# Side-chain substitutions in a minibinder for NADH-quinone oxidoreductase subunit E

The target was NADH-quinone oxidoreductase subunit E from Pseudomonadales.

Target sequence: MWTVDLSSTMSEMIATTKKQSRQLSAEEIREIEHEKTHYPYTQAVGLEALKIVQKHQGWVSDESLLAVAEYLDIPVADLEGVATFFNMIFRRPVGKNVICLCDSVACWMLGCDDLKAQITSRLGIEYGETTEDGEFTLLPVPCLGACDKAPVLMVGRETHRHVDPENLDQLLNELQRENTKSKKTM

Starting binder: SDDEKEELFEQIEFYAKKEPPSAALVVLDAKRKGIDKEEIKEEVRKVFSDHPEYIIYIKKRFLN

In silico complex, binder last:
């Protein structure tokens, strides 16, 4: 126990041991404030704020989630609960290409199980995993009413419909070629 | 209050059209403010009538 000036030392210690929050960057704050001008209900900005953080950080850590919740005065549990809606917000580090595949029973019957097996075989990953080279992550998503266009998968924000084993291979080939270009120019 | 409920339900309807996951934040805020769950479920059913998968997801995840 500290003897002199205990108030200041205790505050520092409590902040250190309690803190999982981080300070949002000036750029993150500027972009969040900009989005607030488009939203008639400030707490609904929470998802856009998480998207902004994800754009800057690549994913949303616990520290970032807490920072957004504190900044917007949204209960942390509420923001956490919405963050995983449709796998829009990544709560762990993810690969450059995030493949989202419908795992509902209806989509399983329409061939999504075979596509999952193909991705697993080719990339060596299961749901929730990232390839060792950091290029791909595979995530499940609920069926969003697109069964008439099944099998459906998403890469990032792009939706691919009527996916079959041949065009899946072509898509993965294109994504790997694009990643090689990005590494070369970086 | 009834005024607060009406305002929140208007926001749920607005975000249901604009960005469904943002509507879920308003749903959670309504629940936290003590608005009756059955009234919230009915509003969710109304505003997402063309998207029953969203109704099921929101009710099971947030209104259970």
């Amino acid at each position: 126990m500290w003897t002199v000036d205990l108030s200041s030392t205790m505050s520092e210690m409590i902040a250190t041991t309690k803190k999982q929050s981080r300070q949002l960057s000036a750029e993150e704050i500027r972009e969040i404030e900009h989005e607030k001008t488009h939203y008639p209900y400030t707490q609904a900005v929470g998802l856009e704020a998480l998207k902004i953080v994800q754009k800057h950080q690549g994913w949303v850590s616990d520290e970032s989630l807490l920072a957004v919740a504190e900044y917007l005065d949204i209960p942390v549990a509420d923001l956490e609960g919405v963050a995983t809606f449709f796998n829009m917000i990544f709560r762990r580090p993810v690969g450059k290409n995030v493949i989202c595949l419908c795992d509902s029973v209806a989509c399983w019957m329409l061939g999504c199980d075979d596509l999952k097996a193909q991705i697993t075989s080719r990339l060596g990953i299961e749901y929730g995993e990232t390839t060792e080279d950091g290029e791909f992550t595979l995530l499940p998503v609920p069926c969003l009413g697109a069964c008439d266009k099944a099998p459906v998968l998403m890469v990032g924000r792009e939706t691919h419909r009527h996916v079959d084993p041949e065009n899946l291979d072509q898509l993965l080939n294109e994504l790997q070629r694009e990643n090689t270009k990005s590494k070369k120019t970086m | 209050s009834d005024d607060e409920k009406e305002e929140l339900f208007e926001q749920i309807e607005f975000y249901a059209k604009k960005e469904p996951p943002s509507a879920a934040l308003v749903v959670l805020d309504a629940k936290r403010k003590g608005i009756d769950k059955e009234e919230i479920k009915e509003e969710v059913r109304k505003v997402f009538s063309d998207h029953p998968e969203y109704i099921i997801y929101i009710k099971k995840r947030f209104l259970n």

All structures and effects on binding were inferred from computer predictions, and none was measured.

## 1. R32I

On this prediction, R32I would weaken binding. Binder R32, on helix 2, had rested against target P75 and formed a salt bridge with target D78. The variant could not be placed reliably on the target, plausibly because isoleucine lacked arginine's charge and reach.

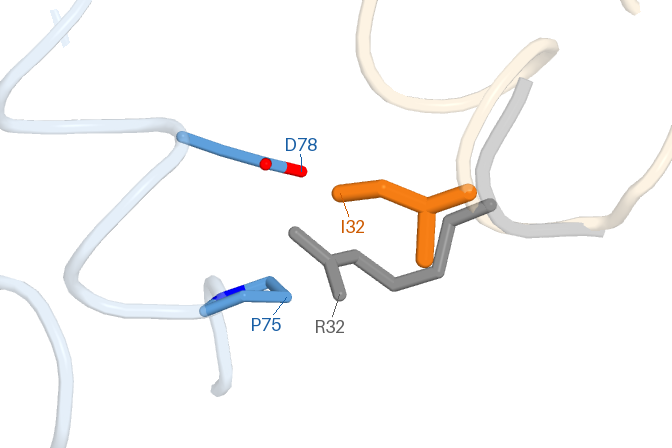
R32I overlaid on the earlier pose near target P75 and D78, with the old side chain gray, the new one orange and target residues blue. Dashes in these pictures mark polar contacts in a single prediction; the description keeps to bonds found in a majority of the models.

## 2. E19D, L25F and Y57W

The E19D, L25F and Y57W variant, modelled with the target, seemed a weaker binder. Binder E19, in a loop, had hydrogen-bonded to target Y39 and paired with target K51. Binder L25 had nestled against target A44, G46, D78 and V82, and binder Y57 against target F85. No dependable pose emerged, and the shortened acid could not be assessed apart from the two enlarged side chains.

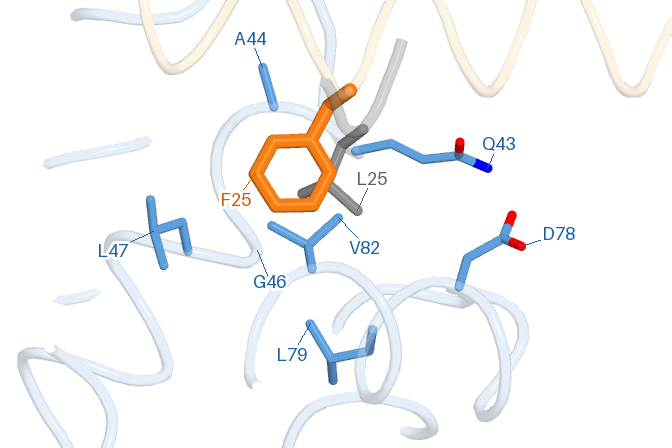
L25F among target Q43, A44, G46, L47, D78, L79 and V82.

## 3. F14K and D29E

F14K with D29E left the design a weaker predicted binder, with an uncertain pose. The binder's F14 ring had covered target P40, and its D29 had hydrogen-bonded to target Y41. Either losing the ring or lengthening the acid could have been responsible.

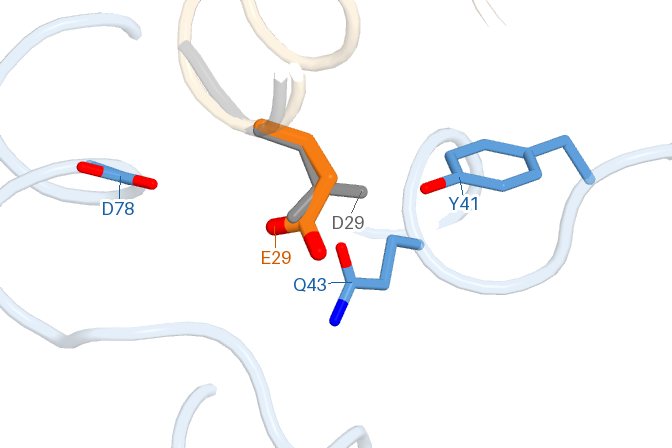
D29E overlaid on the earlier pose near target Y41, Q43 and D78.

## 4. K18R

Against the current lead, still the starting design, K18R was judged about equivalent in predicted binding. Binder K18 had leaned on target Y39, whereas arginine found no consistent partner. The hydrogen bond from binder E19 to target Y39 also disappeared, suggesting that neither contact was essential. Lysine was retained.

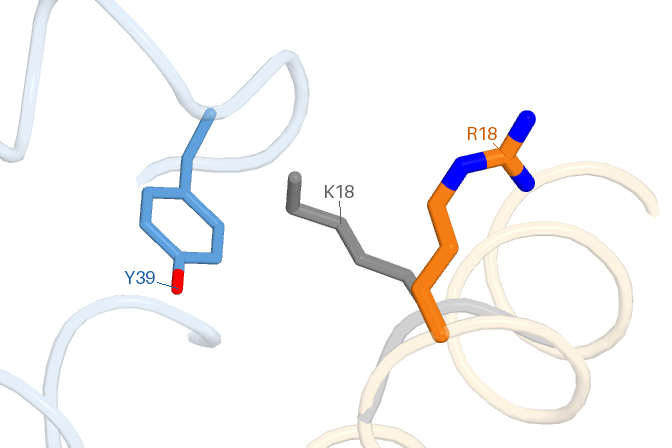
K18R beside target Y39.

## 5. L28H

L28H was expected to weaken binding. Binder L28, on helix 2, had lain against target D78. Histidine's rigid, polar ring may have fitted poorly there, although the modelled complex was too uncertain to show how.

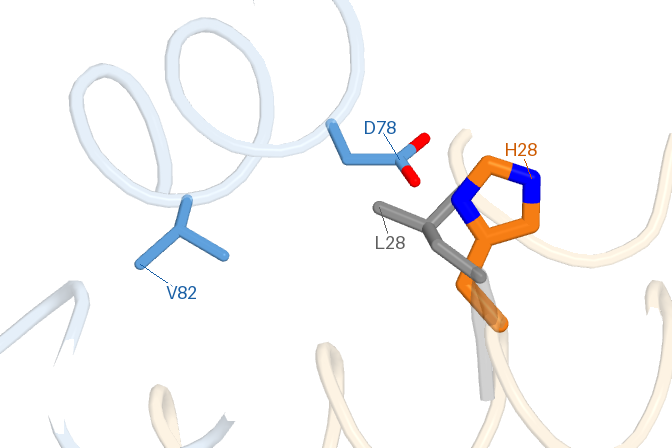
L28H near target D78 and V82.

## 6. A24L, L25Y and R32H

With A24L, L25Y and R32H, the modelled binder appeared weaker and had no reliable placement. These helix 2 positions had met target F85, the patch around target G46, and target D78, respectively. The trial added bulk at the first two and removed the salt-bridging arginine from the third, so no single cause could be assigned.

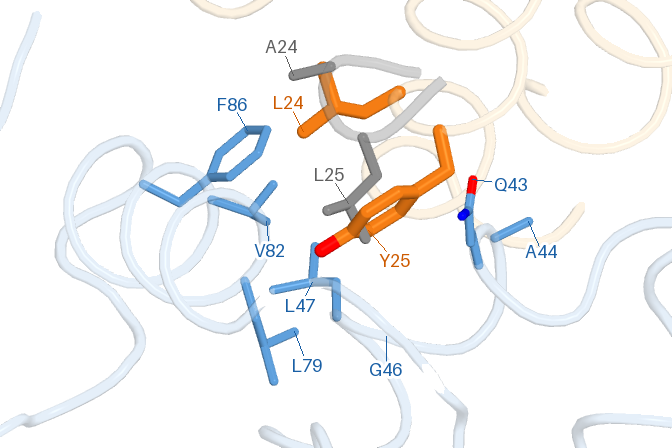
L25Y and A24L near target Q43, A44, G46, L47, L79, V82 and F86.

## 7. Y15T

Y15T made the design a far stronger predicted binder, and it became the current lead. Binder Y15, on helix 1, had touched target Y39 and A44 and hydrogen-bonded to the backbone of target Y41. Threonine kept the first two contacts and gave up the hydrogen bond.

Helix 2 also engaged differently: binder L25 exchanged target A44 for Q43, binder V26 reached target A44, and binder D29 settled against target Y41. Binder E19 lost its contacts with target Y39 and L47. The smaller residue may have allowed a better overall fit, worth more than the interactions surrendered.

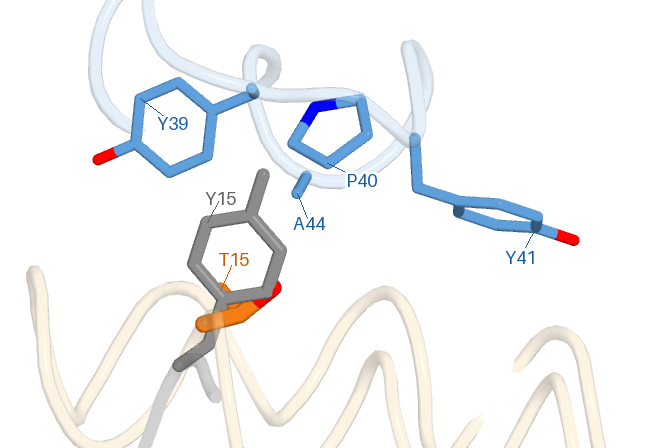
Y15T beside target Y39, P40, Y41 and A44.

## 8. P21Y

P21Y was judged worse than the current lead in predicted binding. Binder P21, at the start of helix 2, had contacted target L47 and M88. Tyrosine met target F85 and F86 instead, while binder Y54 lost its contact with target F86. The new aromatic pairing apparently did not repay the packing it replaced.

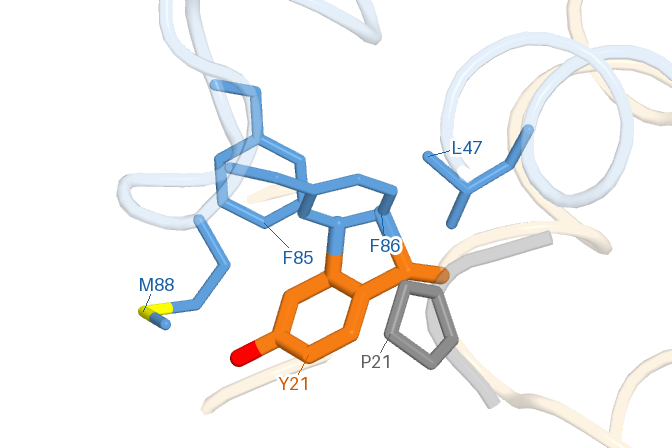
P21Y near target L47, F85, F86 and M88.

## 9. T15F and L25I

On this prediction, T15F with L25I would make binding far weaker. Binder T15 had fitted against target Y39 and A44, and binder L25 against target Q43, G46, D78, L79 and V82. The variant had no trustworthy pose. Restoring a ring at position 15 may have undone the benefit of threonine, but isoleucine's branch near the backbone could also have spoiled the fit at 25.

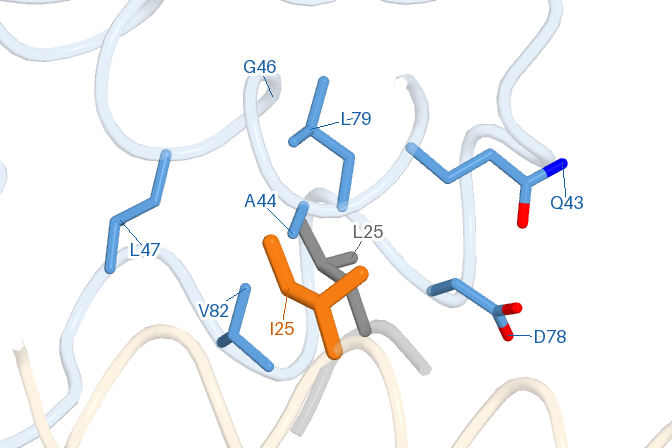
L25I among target Q43, A44, G46, L47, D78, L79 and V82.

## 10. E7Y and E53S

The E7Y and E53S variant seemed a stronger binder in the model and became the current lead. Neither binder glutamate had made a lasting contact. The new Y7, on helix 1, lay against target Y41, while S53, on helix 4, remained without a partner. Added aromatic packing was the visible explanation, although removing two negative charges might also have helped near an acidic target.

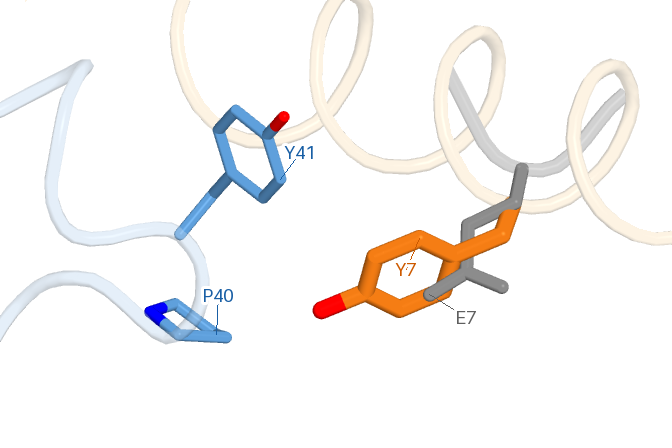
E7Y near target P40 and Y41.

## 11. L25K

L25K left the design a far weaker predicted binder, without a credible pose. Binder L25 had sat against target G46, D78, L79 and V82. Despite the nearby aspartate, lysine was poorly tolerated, probably because it fitted this largely nonpolar patch less well and its charge was costly to bury.

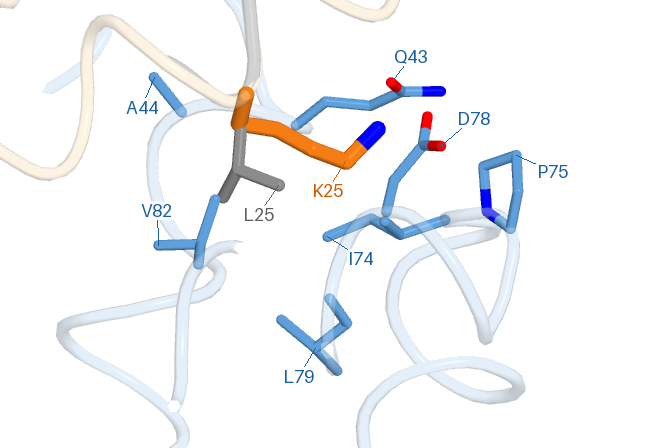
L25K overlaid on the earlier pose near target Q43, A44, I74, P75, D78, L79 and V82.

## 12. F14M, L25H and R32K

Compared with the current lead, the F14M, L25H and R32K variant was judged far worse in predicted binding. Binder M14 kept target P40 but lost target Y39, and binder K32 kept the salt bridge to target D78 but lost target P75. Binder H25 gave up target D78, reached target Q43 and A44, and hydrogen-bonded to the backbone of target L47. Binder V26 lost target A44. The new hydrogen bond did not rescue the combination, perhaps because packing had suffered at several sites.

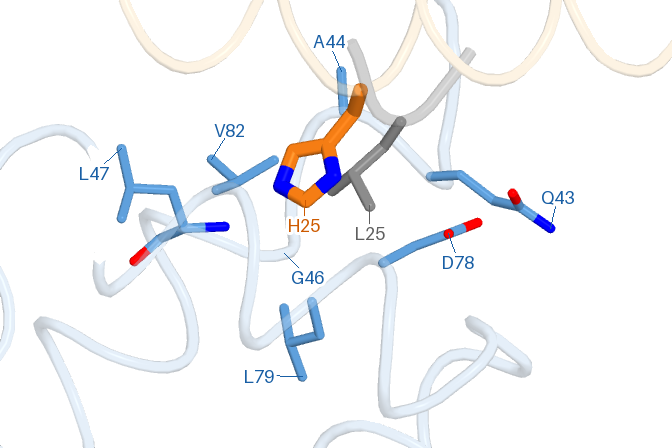
L25H among target Q43, A44, G46, L47, D78, L79 and V82.

## 13. P21V, A24M and L28A

Together, P21V, A24M and L28A were predicted to strengthen binding, and all three entered the current lead. In the preceding lead, binder P21 had contacted only target F86; valine also reached target L47, V82 and F85. Binder A24 had merely grazed target V82, whereas methionine rested on target F85. Binder A28 preserved the contact with target D78 using less bulk.

Binder R32 also gained a hydrogen bond to target Q43, although binder Y54 lost target F86. Fuller coverage of the hydrophobic patch was a reasonable explanation, but no substitution was tested alone.

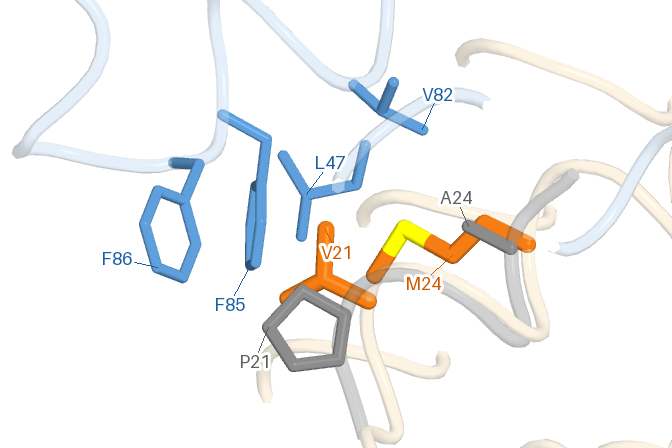
P21V and A24M near target L47, V82, F85 and F86.

## 14. Q11W and F62N

The Q11W and F62N variant appeared a far weaker binder when modelled, and its placement was unresolved. Binder Q11 had lain against target Y41, and binder F62, on helix 4, against target D78 and G81. Tryptophan may have crowded the first site, or asparagine may have left the second uncovered.

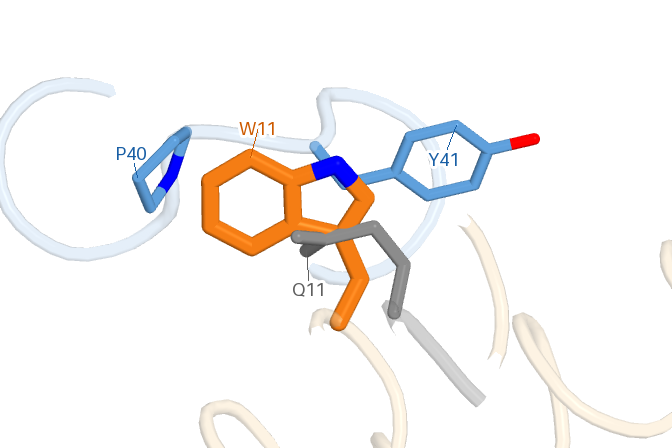
Q11W beside target P40 and Y41.

## 15. T15I, L25H and K33R

T15I, L25H and K33R left the design a weaker predicted binder. Binder I15 kept threonine's contacts with target Y39 and A44. Binder R33 hydrogen-bonded to target Y41, which lysine had only brushed. Binder H25 again bonded to the backbone of target L47 but lost target I74, D78 and L79. Binder V21, V26 and D29 also shed contacts, suggesting that the added hydrogen bonds did not offset disturbed packing.

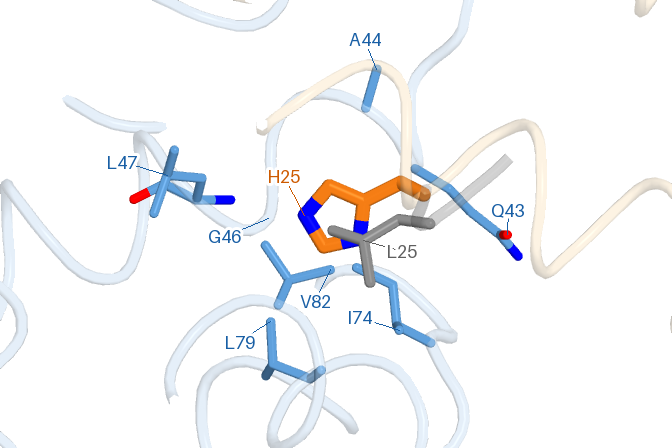
L25H among target Q43, A44, G46, L47, I74, L79 and V82.

## What the predictions favored

The best design came from trial 13 and carried E7Y, Y15T, P21V, A24M, L28A and E53S. Its interface was modelled with confidence, and its predicted binding was far stronger than at the start.

Final binder: SDDEKEYLFEQIEFTAKKEPVSAMLVVADAKRKGIDKEEIKEEVRKVFSDHPSYIIYIKKRFLN

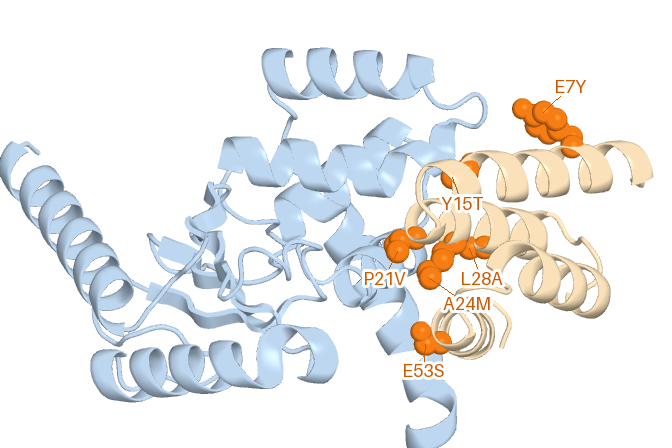
The final complex, with the target pale blue, the binder pale orange and the substituted side chains as orange spheres.

Along target Y39 to A44, the predictions favored threonine over tyrosine at binder position 15, the only gain traced to a single substitution. Target Y41 was surrounded by binder Y7, L8, Q11, V26 and the hydrogen-bonding D29, while binder F14 covered target P40.

At the center, they favored leucine at binder position 25, against target G46, I74, D78, L79 and V82. Every variant replacing it fared worse, although only lysine was tested alone. The neighboring surface of target L47, F85 and F86 suited binder V21 and M24, introduced together with the small A28. Arginine at binder position 32 supplied both reach and a charge to pair with target D78, and the rings of binder Y54, Y57 and F62 covered target G81 and F85 between them.

The predictions argued against tyrosine at binder position 21, histidine at 28, lysine at 25 and isoleucine at 32. More broadly, they favored side chains that fitted the target's nonpolar surface over hydrogen bonds gained at the expense of that fit.